# Antibody mutations against a sucrose phosphatase-like protein

The target is a sucrose phosphatase-like domain-containing protein from Verrucomicrobiae.

Target sequence: MNLAFDIDDTITAKPDLFAGLSSALGVKKVLIVSSRGNSEESRRLTLAELENYGIRHSGLYLLEDGQEARNRCPHLDLNWYKKYLWQKVEICQREKIDVVFEDDEKVIALFHRFAPEILVMQVRQGRGDRP

Starting antibody Fv: VH: EVQLVESGGGLVQPGGSLRLSCAASGFTSRHASTHWVRQAPGKGLEWVGAIFDGAGFKNYADSVKGRFTISADTSKNTAYLQMNSLRAEDTAVYYCAREPLKTPDDMNLYWGQGTLVTVSS VL: DIQMTQSPSSLSASVGDRVTITCRASQVINDDLAWYQQKPGKAPKLLIYAASKLESGVPSRFSGSGSGTDFTLTISSLQPEDFATYYCQQYNDFKYTFGQGTKVEIK

Modelled complex:
């Protein structure tokens, strides 16, 4: 089984849970897929944070920013931000992910629309409408 | 409660520089964008530019590109607008607006009260 | 850049009138359109997003319609507190743009 985890408000909401899932029997691949900044410093800090949580992972994808990355999205009806988020769907399909853990309703909607074969597990914070 | 407070406005001569600040409180989301919108006296709203805190990328209106720079300090929950080579037509009230991006809504901008910038001899 | 054109630029109306304001985009923006109300000396206030979705706390007399390039804000029965300037704004592209505004004045 191939898993993908978001970081903020997913791993960070329940770090012990995701550490356990990352080492569970039957899990072959765990990818971390995040809309954190994709600089070398952001990558270094993020990898250190994952290590501190005890997350066993097969790799870290930080989404690419800028117009060139958004232009690779083939879905012209998406606005700029949804084209940026669509990278998560592309990565998970290409990497043959079976289950995605996500808190962001926009990302969840993109998976439901463009990757119905991938099971999406929503991590809820119990916060309702919050800025 | 969420709150945005702009500061740093004032009177400046043409060709001068000014730095505006937008201090945010009550936001806990790491993924947000901060927009600057200006309104000249008696005129409509003009989008100036934005920074996306999570990924750090920026965009600007053509009227200010090359003269204005947006930045953010996430440790202070503050965004900045550095304005250089100011012109009389830059005279306006400058608003900051923050869009929390991990919300169920497609659009939700929270606005500050604005700070006045006057560019005059 | 996506140009947003509002019509009319101003109108005069009485309390109780039905008011209609239009906004046209220079290219297809699907439903990525917001409407704002602004009173003198105040920041803009969001009324409508996604072309037709009412922001929390906004009275039900406000409604939005349209998709693609042509959009309408309707106030079904104008109230004294509705005399203000209204702006449309697109967020389909990261270079957000506003319409020129429509001033609604008391007749």
């Amino acid at each position: 089984m191939n898993l993908a985890f978001d970081i903020d408000d997913t791993i960070t909401a329940k770090p012990d849970l995701f550490a356990g899932l990352s080492s569970a029997l039957g899990v072959k691949k765990v990818l971390i897929v995040s809309s954190r900044g994709n600089s070398e410093e952001s990558r270094r800090l993020t990898l250190a944070e994952l290590e501190n949580y005890g997350i066993r992972h097969s790799g870290l994808y930080l989404l690419e920013d800028g117009q060139e990355a958004r232009n690779r999205c083939p879905h012209l009806d998406l606005n700029w931000y949804k084209k940026y988020l669509w990278q998560k769907v592309e990565i998970c399909q290409r990497e043959k992910i079976d289950v995605v853990f996500e808190d962001d309703e926009k990302v969840i909607a993109l998976f439901h629309r463009f990757a119905p074969e991938i099971l999406v597990m929503q991590v809820r914070q119990g916060r309702g409408d919050r800025p | 409660e969420v709150q945005l407070v702009e500061s740093g406005g004032g009177l400046v001569q043409p060709g001068g520089s000014l730095r505006l600040s937008c201090a945010a409180s009550g936001f806990t989301s790491r993924h947000a964008s901060t927009h600057w919108v200006r309104q000249a006296p008696g005129k409509g709203l003009e989008w100036v530019g934005a920074i996306f805190d999570g990924a750090g990328f920026k965009n600007y209106a053509d009227s200010v590109k090359g003269r204005f720079t947006i930045s953010a300090d996430t440790s202070k929950n503050t965004a900045y607008l550095q304005m250089n080579s100011l012109r009389a037509e830059d005279t306006a009230v400058y608003y900051c607006a923050r869009e929390p991006l991990k919300t169920p809504d497609d659009m939700n901008l929270y606005w500050g009260q604005g700070t006045l910038v006057t560019v005059s001899s | 850049d996506i140009q947003m054109t509002q019509s009319p630029s101003s109108l005069s109306a009485s309390v109780g009138d039905r008011v209609t304001i239009t906004c046209r985009a220079s290219q297809v923006i699907n439903d990525d359109l917001a409407w704002y109300q602004q009173k003198p000396g105040k920041a803009p206030k969001l009324l409508i997003y996604a072309a037709s979705k009412l922001e929390s706390g906004v009275p039900s007399r406000f409604s939005g319609s349209g998709s693609g390039t042509d959009f309408t804000l309707t106030i079904s029965s104008l109230q004294p507190e509705d005399f203000a300037t209204y702006y449309c704004q697109q967020y389909n592209d990261f270079k957000y743009t506003f319409g020129q505004g429509t001033k609604v004045e008391i007749k």

All structures and effects here are computed, and none has been confirmed by experiment.

## CDR-H1 and the CDR3 loops

What does H:H31L do to affinity, given that the histidine packs against target D8 and hydrogen-bonds to S35? (H: and L: mark the antibody's heavy and light chains, each numbered sequentially; unprefixed residues are the target's.) Nothing meaningful, by prediction. Leucine cannot make that bond and leans on Y81 instead, perhaps an even trade. The starting Fv remains the working design, which changes only when a mutant beats it.

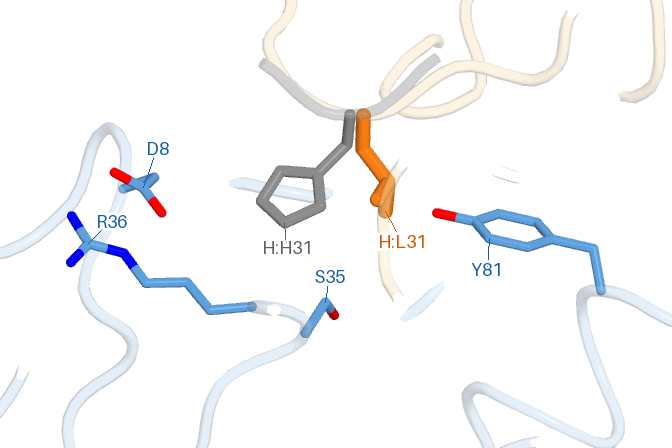
H:H31L near D8, S35, R36 and Y81, with the old side chain gray, the new one orange and target residues blue. Each close-up shows one of several predicted models, with close polar atoms joined by dashes; some don't hold up in repeat predictions, and the text doesn't count them.

H:Y110 grazes P131, and L:D93 grazes W80. Is combining H:Y110A with L:D93T harmful or helpful? Neither, apparently. The alanine has no steady contact, while the threonine's backbone bonds to W80. The pose shifts, and gains such as a salt bridge from H:E99 to K106 may offset lost bonds to S35 and G37.

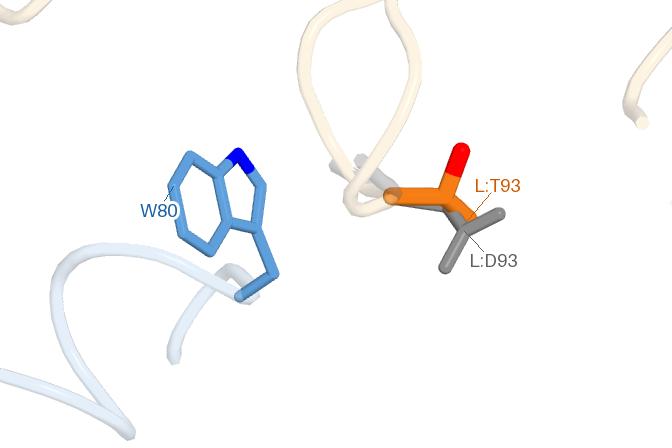
L:D93T beside W80.

H:T28 only brushes R127 and R130. Does H:T28S cost us anything? No, predicted binding holds. Serine just reaches P131, and the missing methyl group probably had little to do.

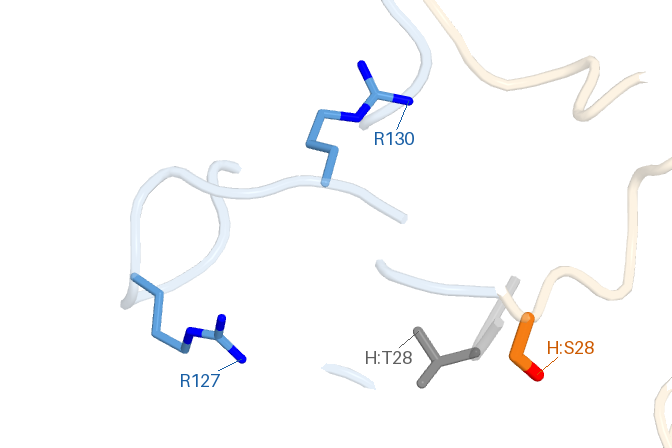
H:T28S near R127 and R130.

What happens when H:T28K puts a long, positive side chain in that same lightly engaged spot? Modelled affinity holds steady. Lysine packs against G128 and bonds to D129 through its own backbone, while H:V2 leaves P131. This position seems tolerant of both size and charge.

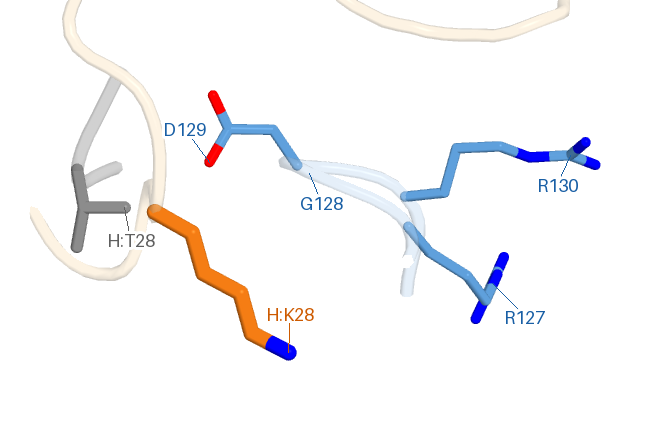
H:T28K alongside R127, G128, D129 and R130.

## Around W80 and the acidic patch

L:Y96 packs against W80 and hydrogen-bonds to it, whereas H:Y110 hardly meets P131. Does the mutant carrying H:Y110F and L:Y96R lose affinity? No, computed affinity is preserved. Neither new residue holds a steady contact. Other residues surrounding W80 may make the tyrosine dispensable.

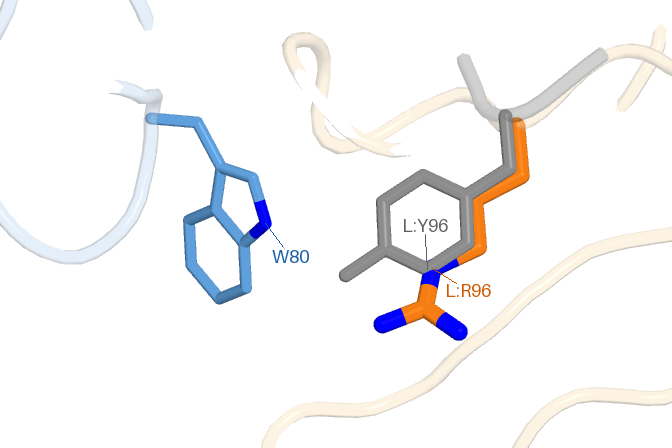
L:Y96R beside W80.

L:D32 packs against and hydrogen-bonds to N79, and L:F94 rests on W80. Do L:D32T and L:F94S together bind more strongly than the working design? No, predicted binding weakens. Both replacements still touch their partners, but the bond to N79 disappears and the pose shifts, breaking heavy-chain bonds to S35 and G37. Smaller side chains may support this face less well, though neither mutation can be blamed alone.

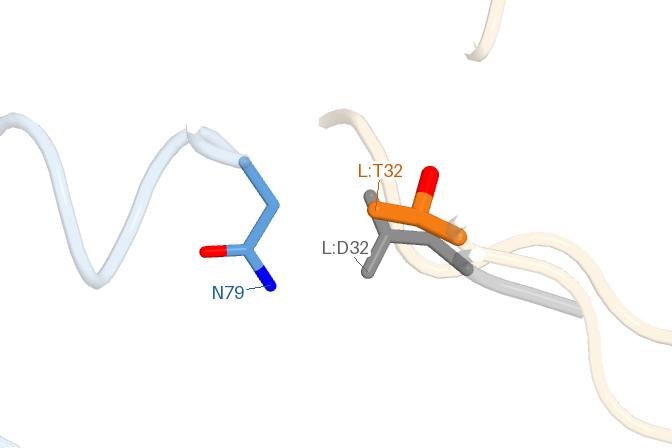
L:D32T beside N79.

H:K102 forms salt bridges with D6 and D103, bonds to the D8 backbone and packs against D103 and D104. What does H:K102R do to affinity? It lowers it, in the model. Arginine keeps both bridges but loses the D8 bond and approaches the positive K88, while neighbouring H:L101 loses its bond to K106. Charge alone seems insufficient: lysine's compact tip probably fits this acidic patch better than a broad guanidinium group.

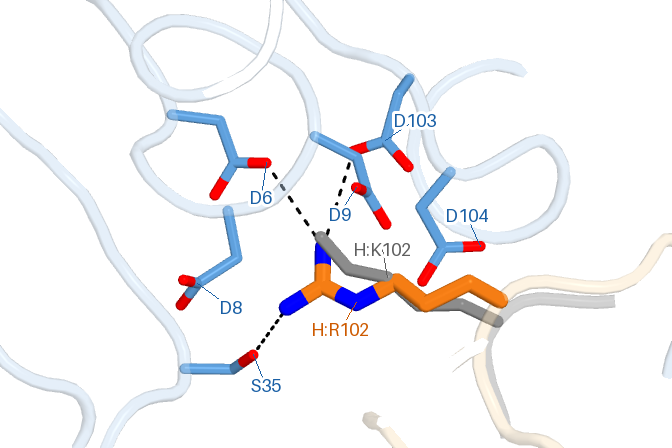
H:K102R among D6, D8, D9, S35, D103 and D104.

L:N92 shares a backbone-to-backbone hydrogen bond with W80. Is L:N92Q harmful or helpful? Neither, according to the prediction. Glutamine retains that bond, adds one to the L78 backbone and packs against N79. However, L:Y96 stops packing on W80 and H:G54 releases G37, possibly cancelling the gains.

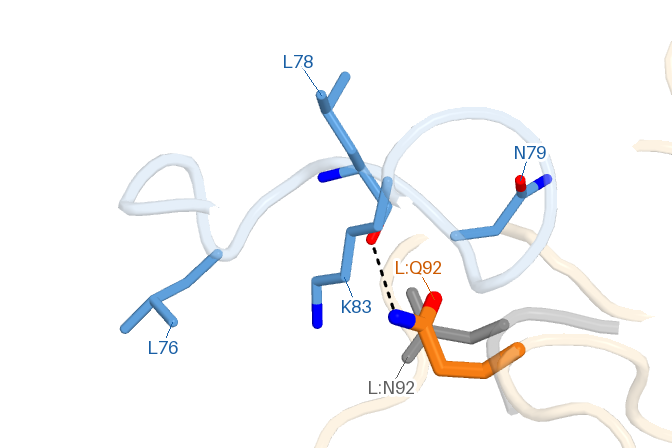
L:N92Q near L76, L78, N79 and K83.

H:L101 lies against Y81 and bonds through its backbone to K106, while L:Y91 skims N79 and W80. Does pairing H:L101F with L:Y91V cost any binding? No cost is predicted. In a shifted pose, phenylalanine packs against D129 and bonds to it through its backbone, and the valine backbone bonds to N79. The new contacts seem merely to replace the old.

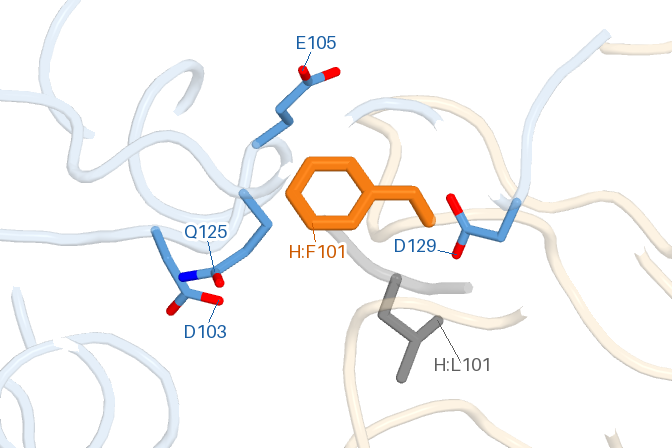
H:L101F near D103, E105, Q125 and D129, with the old binder overlaid on the new pose.

## The L76–N79 loop and the heavy-chain contacts

L:N30 hydrogen-bonds to the D77 backbone. What happens when L:N30L is introduced? Expected affinity stays level. Leucine packs against D77 and L78, apparently making up for the bond it cannot form.

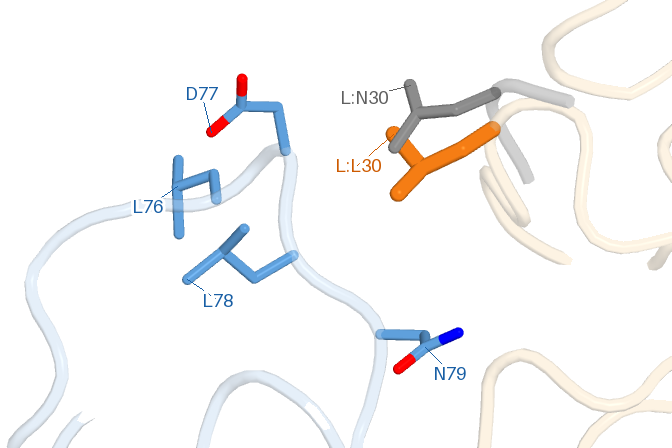
L:N30L beside L76, D77, L78 and N79.

H:G54, in CDR-H2, makes a backbone-to-backbone bond with G37. Does the H:G54I mutant lose affinity? No, it gains predicted affinity and becomes the working design. Isoleucine only grazes D8, S35 and G37, and the backbone bond is gone, as are the H:K102 bridge to D6 and the packing of L:D32 on N79. These contacts do not readily explain the gain. Relief of repulsion may contribute, since H:R30 moves away from R36, although other mutants shed that pairing without benefit.

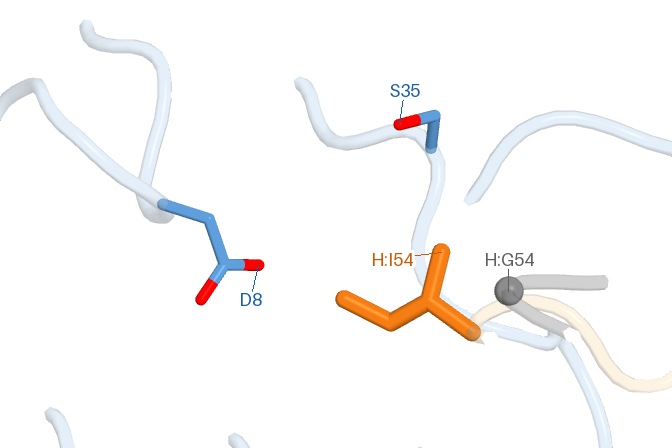
H:G54I near D8 and S35.

L:D32 now makes only glancing contact with N79. Does L:D32Y bring about stronger binding than the working design? Yes, stronger binding is predicted, and the mutation is kept. Tyrosine packs along D77, L78 and N79 and bonds to the backbones of D77 and N79, while L:Y91 gains a backbone bond to N79. The long ring and its hydroxyl probably span a stretch that aspartate and threonine are too short to cover.

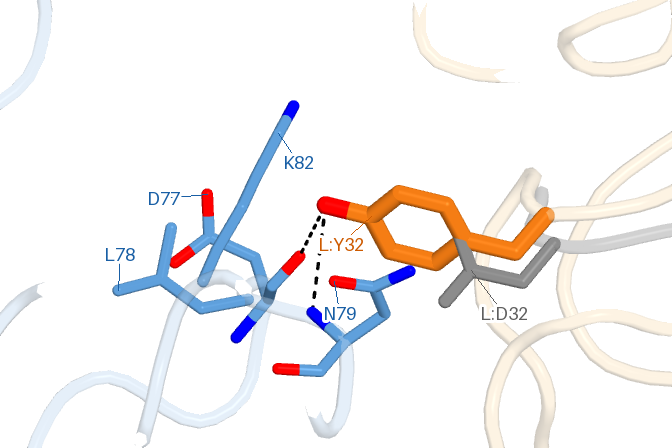
L:D32Y with D77, L78, N79 and K82.

H:N108 has no lasting target contact, and L:Y91 now has that backbone bond to N79. What do H:N108K and L:Y91S together do to affinity? Nothing meaningful, as modelled, so neither is kept. Lysine also finds no partner, and serine only brushes N79 and W80. Rearranged packing around W80 and Y84 may compensate for the lost bond.

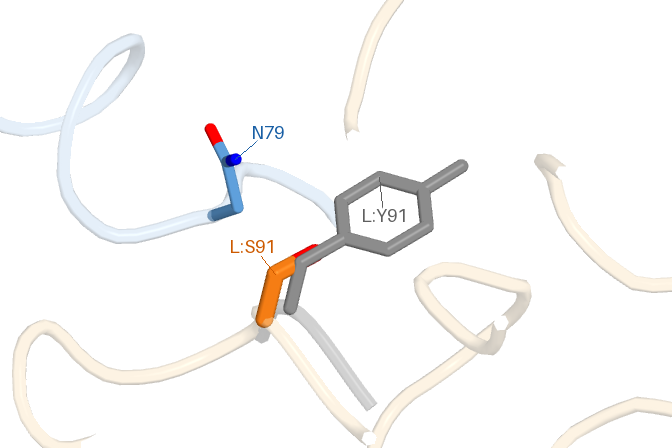
L:Y91S beside N79.

H:T103 bonds through its backbone to K106, and L:N30 now bonds to the L76 backbone. Is combining H:T103G with L:N30Y harmful or helpful? Helpful, the prediction suggests, and both are kept. The glycine backbone bonds to D104 as well as K106, perhaps because a more flexible CDR-H3 can settle closer. Tyrosine preserves the L76 bond and adds packing against L76 and D77, a combination leucine could not offer. The two mutations' contributions cannot be separated.

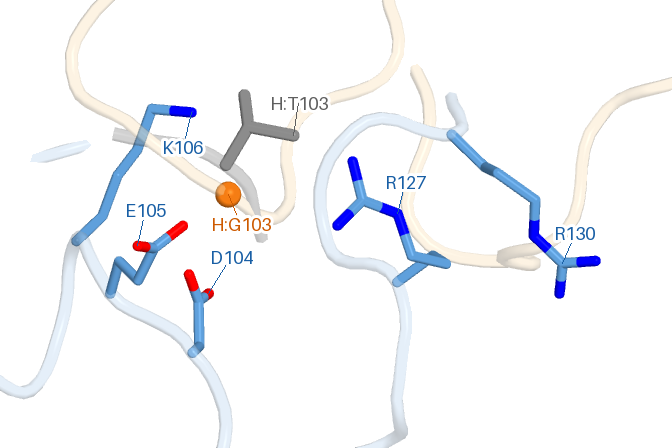
H:T103G with D104, E105, K106, R127 and R130.

## The interface as a whole

The best design carries H:G54I, H:T103G, L:N30Y and L:D32Y. It is predicted to bind far better than the start, with a confidently modelled interface.

Final sequence: VH: EVQLVESGGGLVQPGGSLRLSCAASGFTSRHASTHWVRQAPGKGLEWVGAIFDIAGFKNYADSVKGRFTISADTSKNTAYLQMNSLRAEDTAVYYCAREPLKGPDDMNLYWGQGTLVTVSS VL: DIQMTQSPSSLSASVGDRVTITCRASQVIYDYLAWYQQKPGKAPKLLIYAASKLESGVPSRFSGSGSGTDFTLTISSLQPEDFATYYCQQYNDFKYTFGQGTKVEIK

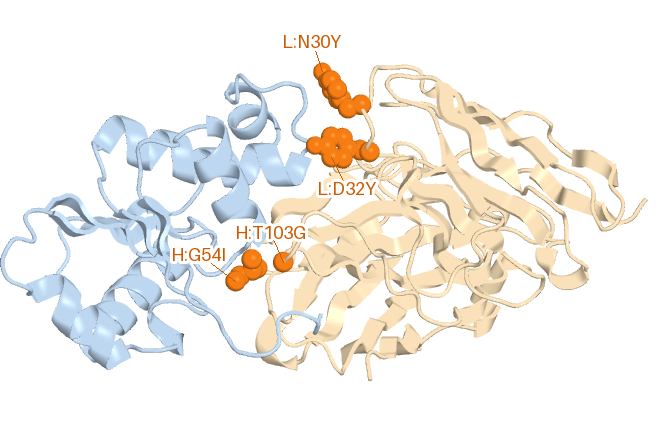
The final complex, with the target pale blue, the binder pale orange and side chains that differ from the start as orange spheres.

The predictions favor side chains that both pack against the L76–N79 loop and hydrogen-bond to its backbone: tyrosine at L:32 and, less certainly, L:30. In CDR-H3, they favor lysine at H:102 facing the acidic patch around D103, beside a backbone that can bond to D104 and K106, as glycine's does at H:103. Isoleucine is preferred to glycine at H:54, for unclear reasons.

Aromatic and hydrophobic residues cover the target's rings, with H:F52, H:L101, L:F94 and L:Y96 gathered around W80, Y81 and Y84, although H:101 and L:96 tolerate change in the pairs tried. Substitutions at H:28, H:31 and L:92 alter contacts without predicted benefit. The changes to avoid are arginine at H:102 and shrinking L:32 and L:94 together.